Interviewer: What is the target, and what are we trying to bind it with?

Designer: The target is a PilZ domain-containing protein from Pseudoalteromonas; PilZ domains are best known as sensors of the bacterial messenger cyclic di-GMP. The binder is a nanobody, a single antibody domain that reaches its target mainly through three loops, CDR1 to CDR3. Everything here, structures and outcomes alike, comes from computational prediction; nothing has been measured at the bench.

Interviewer: Here are the two chains, each numbered straight along the sequence shown.
Target: MANIEDRRAFLRLDMEKELITVSWFDTNERQFIRDVMCIDVSKGGFKISIEREIAVNTEVKVQFKSHLKQSKIYVAKVLRAIKQDHGWYDIGLEFIK
Starting nanobody: QVQLQESGGGLVQAGGSLRLSCAASGSISNIYSVGWYRQAPGKQRELVAAIFRDGTTKYANSVKGRFTISRDNAANTVYLQMNSLKPEDTAVYYCNVWIINSGRPAEEYWGQGTQVTVSS

Predicted complex (target, then binder):
């Protein structure tokens, strides 16, 4: 469909208008869902800021425009989780599906 | 705002089958996922199975191949088919629903639970 450059541009426009929904299970198999803002977009991935650590290698389901029933669920993996000075975490994610 | 009613629990002999149902009512327009959790006496509540709105599923390792989660969107009902039941499956089973809302945080709802008892 679109090349990677076009997909990245589309993602930025969605993130500027709406929160993205991320969902994951922690190591105790408890589900978490958060609406987050993307703080950086790269080839094949993106970075979010969130008040909670998500462990490296955690599989994360990602949705844009999640209030629409037809919105696609993408799958990403956590590559990095870095606590910032303000106490929140920068979570680096790489799409895998 | 959302009510969940589990049914289908009961007493069954090892090797038997049960089908649990979770019927949702109220403001249910944007369900993100439905899950079944279980809690045995003295243990923490644990995930059994989940189904997402795109149809993908997740199962606990202890139930893979024996349990199947499925959904009937027209009836707003999620099922857990439990086959080859073992005494260690004995627990209260809870339905769990995540609803996503435009402009508000996602909301989690729990049912009251239904007892499953598997005798040897």
């Amino acid at each position: 469909m679109a090349n990677i450059e076009d997909r990245r541009a589309f993602l930025r426009l969605d993130m500027e208008k709406e929160l993205i929904t991320v969902s994951w299970f922690d190591t105790n198999e408890r589900q978490f869902i958060r609406d987050v803002m993307c703080i950086d977009v790269s080839k094949g991935g993106f970075k979010i800021s969130i008040e909670r650590e998500i462990a490296v290698n955690t599989e994360v389901k990602v949705q844009f425009k999640s209030h629409l029933k037809q919105s696609k669920i993408y799958v990403a993996k956590v590559l990095r989780a870095i606590k910032q000075d303000h106490g929140w975490y920068d979570i680096g994610l790489e799409f895998i599906k | 705002q959302v009510q969940l009613q589990e049914s289908g629990g009961g007493l069954v002999q090892a090797g038997g089958s049960l089908r649990l149902s979770c019927a949702a009512s109220g403001s249910i327009s944007n369900i993100y996922s439905v899950g079944w959790y279980r809690q045995a006496p003295g243990k923490q509540r644990e995930l059994v199975a989940a189904i997402f709105r795109d149809g993908t599923t997740k199962y606990a390792n202890s139930v893979k191949g024996r349990f199947t989660i499925s959904r009937d969107n027209a009836a707003n009902t999620v099922y857990l088919q439990m086959n080859s039941l073992k005494p260690e499956d004995t627990a209260v089973y809870y339905c769990n629903v995540w609803i996503i809302n435009s402009g508000r945080p996602a909301e989690e709802y729990w049912g009251q639970g239904t007892q499953v008892t598997v005798s040897s």

Interviewer: Where does the nanobody sit, and what holds it there?

Designer: The modelled site is mostly strand surface on the target: Thr21, Ser23 and Phe25, then Glu29 through Asp35, then Lys61 and Gln63, with Leu19, Ser66 and Ile73 in nearby loops. It mixes greasy patches with charges of both signs. In the starting nanobody, Tyr32 in CDR1 packs on the target's Ser23, Ile33 and Gln63, while Ser33 hydrogen-bonds to Gln31. In CDR2, Phe52 packs on Phe25 and Lys61, Arg53 hydrogen-bonds around Ser66 to Ser71, and Lys58 pairs with Glu29. In CDR3, Trp98 covers Gln31 and Ile33. This nanobody is the first reference.

Interviewer: The first mutant carries three changes: Tyr32Ser, Asp54Trp and Trp98Val. Should they go into the next affinity round?

Designer: No; predicted binding is far worse than the reference's, which stays. Tyr32 and Trp98 both pack on the target's Ile33, and Asp54 sits against Ile73. The model gives no trustworthy placement for the mutant, so its new contacts can't be read. Shrinking two aromatic residues probably costs packing, but the three changes can't be separated.

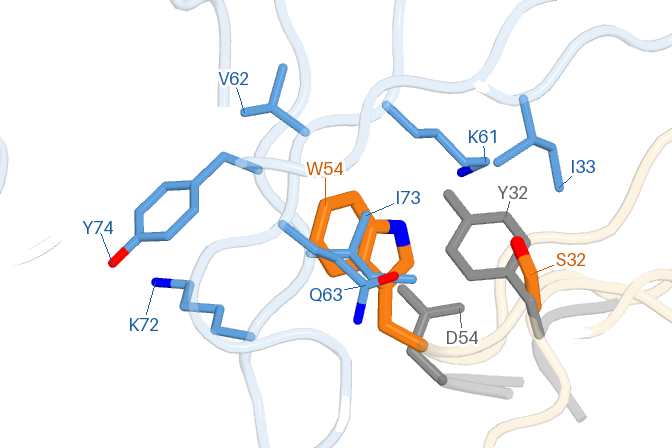
Tyr32Ser and Asp54Trp laid onto the earlier design's pose, old side chains gray and new ones orange, with target residues including Ile33, Lys61, Gln63 and Ile73 in blue. Throughout, dashed lines are the polar contacts of just the one model drawn; only those that persist from model to model count as bonds in the text.

Interviewer: Next, Phe52Glu with Lys58Asp. Is that mutant worth pursuing for binding?

Designer: No, it is predicted to bind far worse, and the reference stands. Phe52 packs on the target's Phe25 and Lys61; Lys58 packs on Phe25 and pairs with Glu29. Again no reliable placement emerges. Lys58Asp would set a negative charge near the negative Glu29, a likely problem, though Phe52Glu may contribute too.

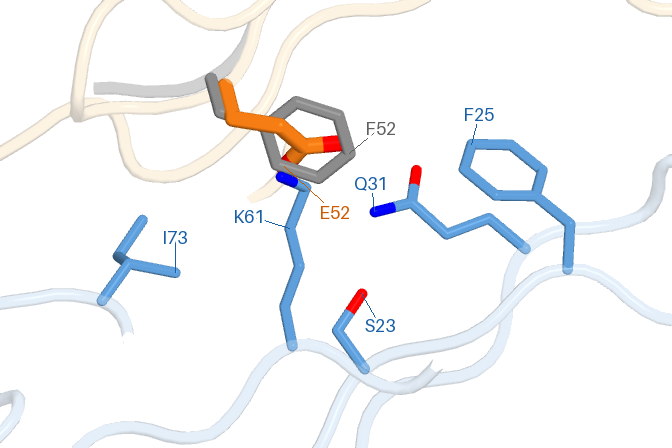
Phe52Glu laid onto the earlier design's pose, near the target's Ser23, Phe25, Gln31, Lys61 and Ile73.

Interviewer: What about Phe52Tyr alone? Does it improve recognition of the target?

Designer: No; recognition is predicted to be far worse, and the reference is unchanged. Tyrosine keeps the aromatic ring that packs on the target's Phe25 and Lys61 and adds only a hydroxyl. The model can't place this mutant dependably either, so the contacts offer no explanation for so large a drop.

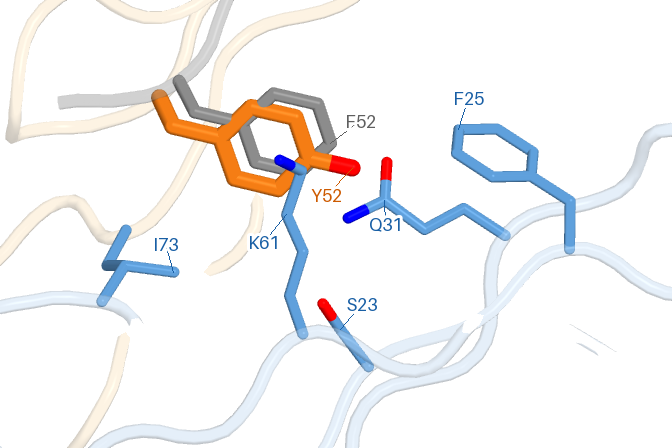
Phe52Tyr, with the target's Ser23, Phe25, Gln31, Lys61 and Ile73.

Interviewer: Back to CDR1, with Tyr32Leu as the only change. Should it go forward?

Designer: Yes; predicted binding is far better, so Tyr32Leu is carried into a new reference. Tyr32 touches the target's Ser23, Ile33 and Gln63, whereas Leu32 packs on Ile33 alone. Meanwhile the backbone of the binder's Ala106 gains a hydrogen bond to Asp35. A compact, greasy residue plausibly suits Ile33, but the contact list alone doesn't account for the size of the gain.

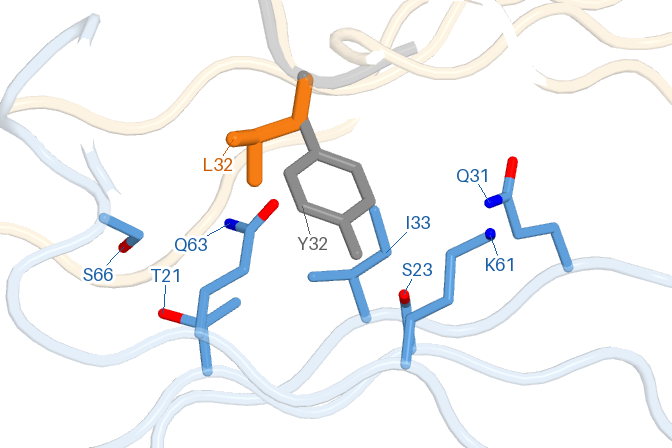
Tyr32Leu, with target residues including Ser23, Ile33, Gln63 and Ser66.

Interviewer: Now two changes in CDR3, Ala106Trp and Glu108Asp. Is this mutant worth pursuing?

Designer: No, it is predicted to bind far worse than the Leu32 reference, which remains. In that reference, the Ala106 backbone bonds to the target's Asp35 and Glu108 pairs with Arg30. The mutant has no dependable placement. Tryptophan is much bulkier than alanine, which may not fit; aspartate keeps the charge on a shorter side chain. Which change matters more is unresolved.

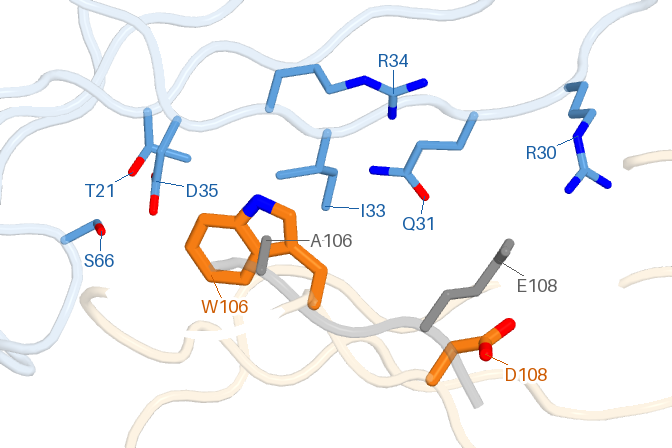
Ala106Trp and Glu108Asp, with target residues including Arg30, Ile33 and Asp35.

Interviewer: Next is Arg53Leu in CDR2, by itself. Does it improve recognition?

Designer: No; recognition is predicted to worsen, though less drastically than in the failures so far, and the reference stays. Arg53 hydrogen-bonds to the target's Ser71 and to the backbone of Ser66. Leu53 makes only marginal contact with Gln63, Lys69, Ser71 and Ile73. Asn30 picks up a bond to the backbone of Leu68, and Leu32 now reaches Ser66, but that seems not to repay the lost polar contacts.

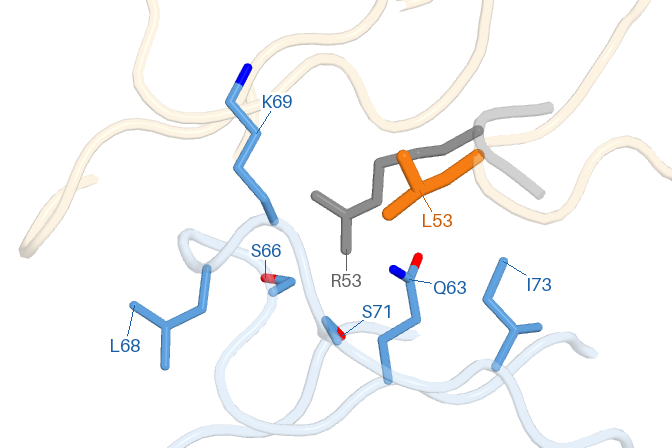
Arg53Leu, with the target's Gln63, Ser66, Leu68, Lys69, Ser71 and Ile73.

Interviewer: The same Arg53Leu now comes with Ser33Ala and Phe52Asp. Should this combination go forward?

Designer: Yes; predicted binding is better, and all three changes enter the reference. Phe52 had been packing on the target's Lys61, Gln63 and Ile73; Asp52 instead forms a salt bridge with Lys61 and hydrogen bonds to Ser23 and Gln31. Leu53 now packs on Ser23, while Ala33 gives up the serine's bond to Gln31 and leaves only light contact. Opposite charges at Asp52 and Lys61 probably help. Still, no mutant isolates Phe52Asp or Ser33Ala, and Arg53Leu is unfavorable alone, so the credit belongs to the set.

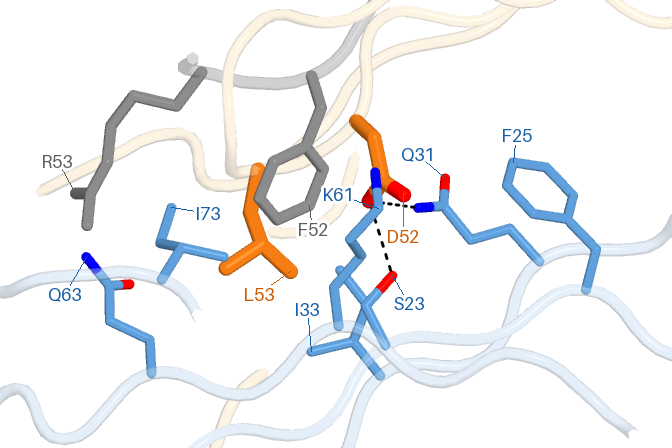
Arg53Leu and Phe52Asp, with target residues including Ser23, Gln31, Lys61 and Gln63.

Interviewer: Now Asp52Phe, restoring the original residue, together with Lys58Gln. Is that worth pursuing?

Designer: No, it is predicted to bind far worse, so Asp52 and Lys58 stay in the reference. Those two residues supply salt bridges to the target's Lys61 and Glu29, respectively. Phenylalanine and glutamine carry no charge, so neither pairing can survive. The model doesn't settle on a credible placement, and the two losses can't be weighed separately.

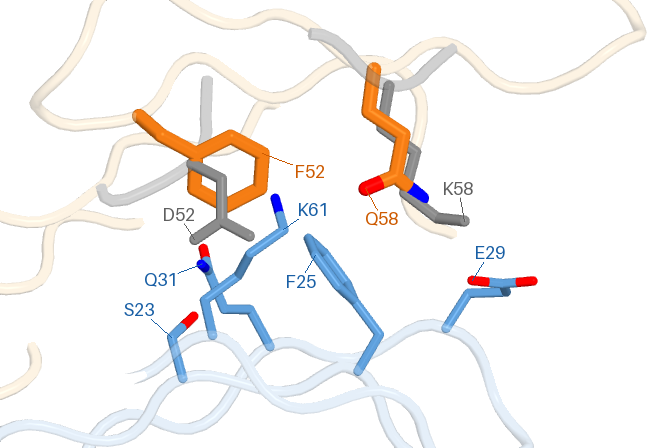
Asp52Phe and Lys58Gln laid onto the earlier design's pose, with the target's Ser23, Phe25, Glu29, Gln31 and Lys61.

Interviewer: Staying in CDR2: Leu53His and Asp54Glu. Do they improve recognition?

Designer: No; recognition is predicted to be far worse, and the reference holds. Leu53 packs on the target's Ser23, and Asp54 both packs on and pairs with Lys61 while touching Ile73. Histidine is more polar than leucine; glutamate keeps the negative charge but is longer. With no trustworthy placement, the contacts don't say which change does the damage.

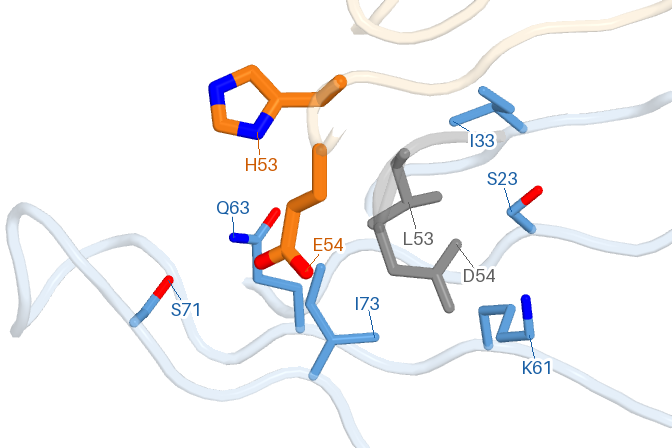
Leu53His and Asp54Glu laid onto the earlier design's pose, with target residues including Ser23, Lys61 and Ile73.

Interviewer: In CDR3, Ile100Lys comes with Pro105Phe. Should they go forward?

Designer: Yes; predicted binding is better, and both changes join the reference. Ile100 and Pro105 each make only slight contact with the target's Asp35. Lys100 forms a salt bridge with Asp35 and hydrogen bonds to Thr21 and Ser66, while Phe105 packs on Leu19 and Asp35. Leu53 also reaches Thr21, and Ala106 packs on Ile33. A positive charge facing Asp35 likely helps, but the pair is tested only together.

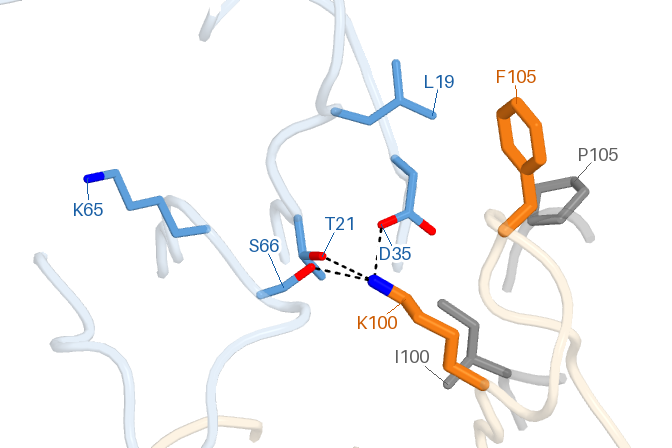
Ile100Lys and Pro105Phe, with the target's Leu19, Thr21, Asp35, Lys65 and Ser66.

Interviewer: Next, three changes: Lys58Asn, Ala106Lys and Glu108Gln. Is this mutant worth pursuing?

Designer: No, predicted binding is far worse, and the reference stays. Asn58 only grazes the target's Phe25 and loses the salt bridge with Glu29. Lys106 and Gln108 hold no steady contact, so the links to Asp35 and Arg30 go as well. The whole nanobody shifts, and Lys100 drops its bond to Thr21. Losing charge at 58 and 108 probably hurts, but the shares are unknown.

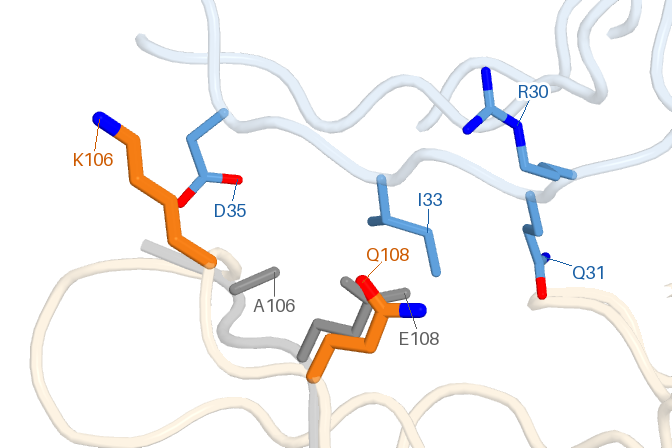
Ala106Lys and Glu108Gln, with the target's Arg30, Gln31, Ile33 and Asp35.

Interviewer: What about Lys100Trp with Glu108Leu? Does recognition improve?

Designer: No; it is predicted to be far worse, leaving the reference as it was. Trp100 packs on the target's Asp35 and Lys65 but loses the lysine's salt bridge with Asp35 and its bonds to Thr21 and Ser66. Leu108 has no steady contact where Glu108 pairs with Arg30. Neither replacement can form a salt bridge, a likely part of the cost, though the two effects are mixed.

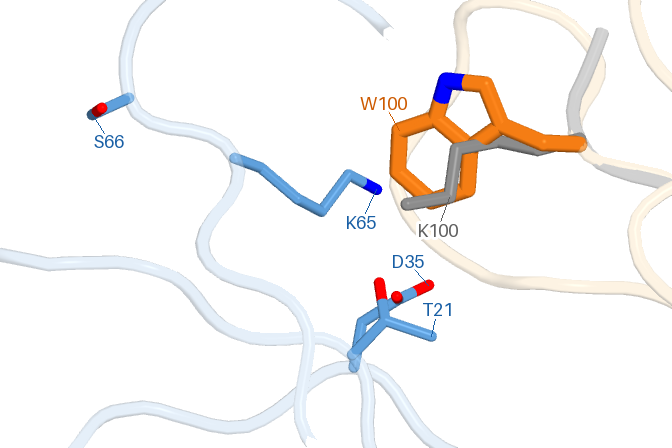
Lys100Trp, with the target's Thr21, Asp35, Lys65 and Ser66.

Interviewer: Then Thr56Leu, Lys58Asn and Ala106Tyr together. Should they go forward?

Designer: No; predicted binding is far worse, and none is kept. In the reference, Thr56 hydrogen-bonds to the target's Lys61, Lys58 pairs with Glu29, and Ala106 packs on Ile33 with a backbone bond to Asp35. The mutant can't be placed reliably. Losing polar and charged side chains may contribute, but this mutant can't assign blame.

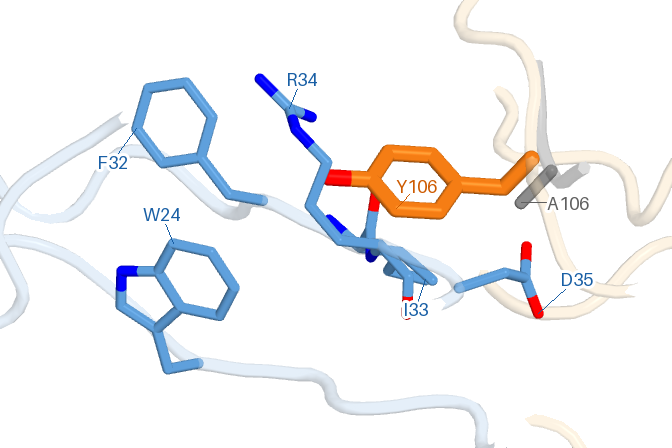
Ala106Tyr laid onto the earlier design's pose, with the target's Trp24, Phe32, Ile33, Arg34 and Asp35.

Interviewer: Phe105Tyr is a single change. Is it worth pursuing for binding?

Designer: Not for binding; the prediction is about level with the reference, which is retained. Tyr105 packs on the target's Leu19 and Asp35, just as Phe105 does. Both are aromatic and similar in size, which probably explains the tie.

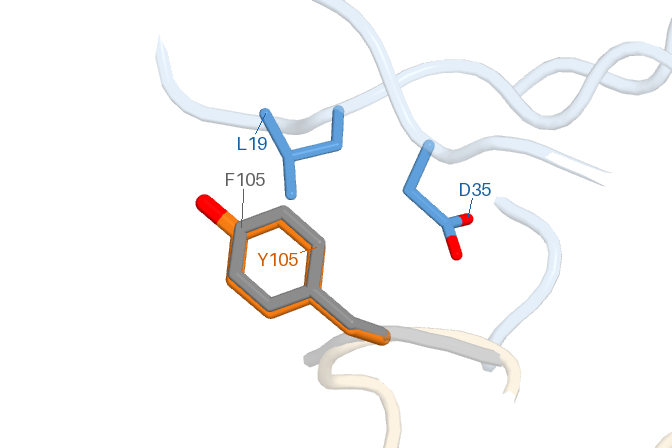
Phe105Tyr, with the target's Leu19 and Asp35.

Interviewer: And Lys58Arg, Arg104Leu and Phe105Leu? Do they improve recognition?

Designer: No; recognition is predicted to be about the same, so the reference keeps its residues. Arg58 still packs on the target's Phe25 and pairs with Glu29, as expected when positive charge is preserved. Leu104 loses the arginine's contact with Leu19, and Leu105 keeps Asp35 but not Leu19. Together these changes look tolerable, though small opposing effects could be hidden.

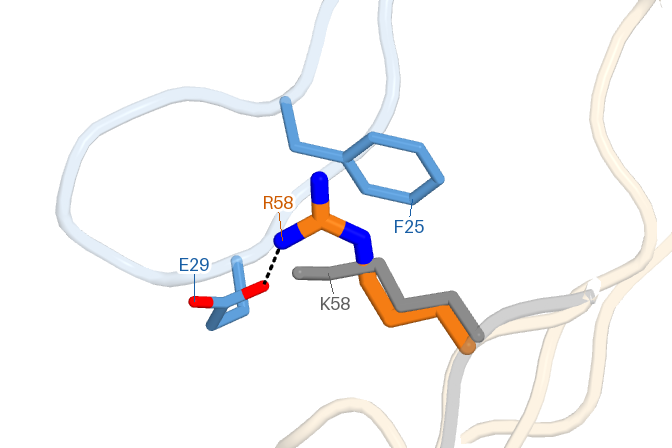
Lys58Arg, with the target's Phe25 and Glu29.

Interviewer: Now Thr56Leu on its own. Should it go forward?

Designer: No; predicted binding is far worse, and Thr56 stays in the reference. Its hydrogen bond to the target's Lys61 disappears, leaving Leu56 with only a glancing contact there. The nanobody also shifts: Asp52 loses its bond to Ser23, and Leu53 its packing on Thr21. Leucine's side chain can't hydrogen-bond, so lost polarity is a likely cause. This time a single change isolates the effect.

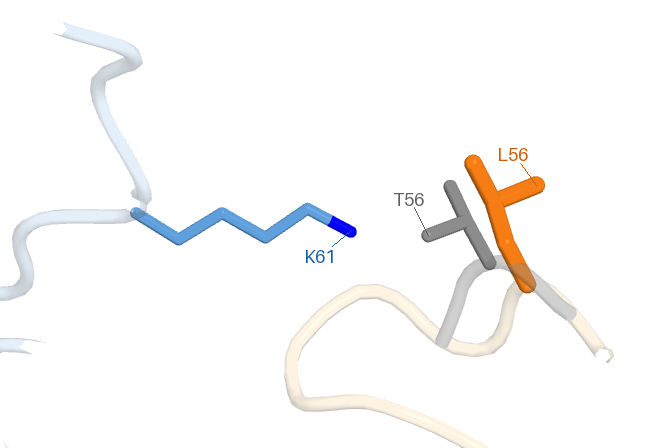
Thr56Leu, with the target's Lys61.

Interviewer: Leu32Phe and Ala33Leu enlarge two neighbors in CDR1. Is that mutant worth pursuing?

Designer: No, it is predicted to bind far worse, so the reference stands. Phe32 still packs on the target's Ile33, and Leu33 touches more than Ala33 does: Ser23, Gln31, Phe32 and Ile33. Yet Lys100 loses its bonds to Thr21 and Ser66, and Leu53 leaves Thr21. The added bulk may disturb those contacts, though the two changes aren't separated.

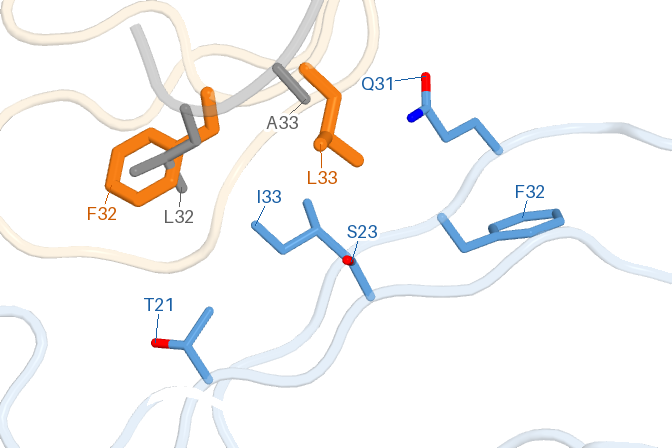
Ala33Leu and Leu32Phe, with the target's Thr21, Ser23, Gln31, Phe32 and Ile33.

Interviewer: Which design is the best overall, then?

Designer: The reference that emerges with Ile100Lys and Pro105Phe. Relative to the start, it carries Tyr32Leu, Ser33Ala, Phe52Asp, Arg53Leu, Ile100Lys and Pro105Phe, and its predicted binding is far better.
Final design: QVQLQESGGGLVQAGGSLRLSCAASGSISNILAVGWYRQAPGKQRELVAAIDLDGTTKYANSVKGRFTISRDNAANTVYLQMNSLKPEDTAVYYCNVWIKNSGRFAEEYWGQGTQVTVSS

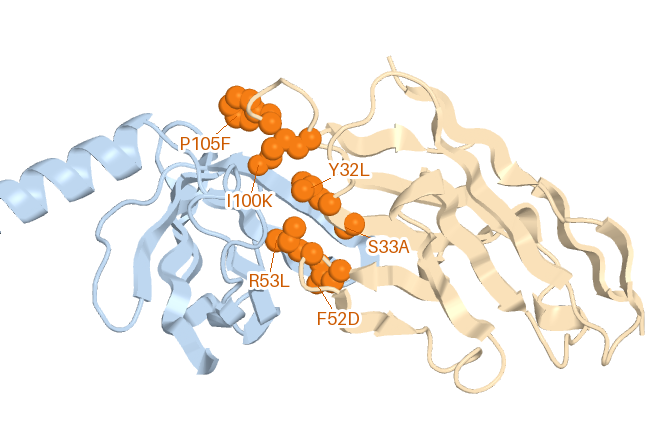
The whole final complex, target pale blue and binder pale orange, with the side chains that differ from the start as orange spheres.

Interviewer: What does this target want from a binder?

Designer: The predictions favor matching its charges. On the binder, Asp52 and Asp54 face the target's Lys61, Lys58 faces Glu29, Lys100 faces Asp35, and Glu108 faces Arg30. Position 58 seems to want a positive charge: arginine is tolerated, while aspartate, glutamine and asparagine all appear in much weaker mutants, always with other changes. Every replacement of Glu108, even aspartate, also sits in a failing combination.

Thr56 is the clearest single lesson: keep its small polar side chain near Lys61. At 32, leucine against Ile33 is strongly favored over tyrosine; phenylalanine fares badly, but only alongside Ala33Leu. Keeping Ala106 small looks prudent, since tryptophan, lysine and tyrosine all fail there in company. Position 105 is more forgiving: tyrosine matches phenylalanine, and leucine passes within a combination.

Avoid judging a residue apart from its neighbors. Leu53 is unfavorable alone, yet belongs to a better set with Ala33 and Asp52. And avoid simply counting contacts: Leu32 touches less than Tyr32 but is predicted to bind far better.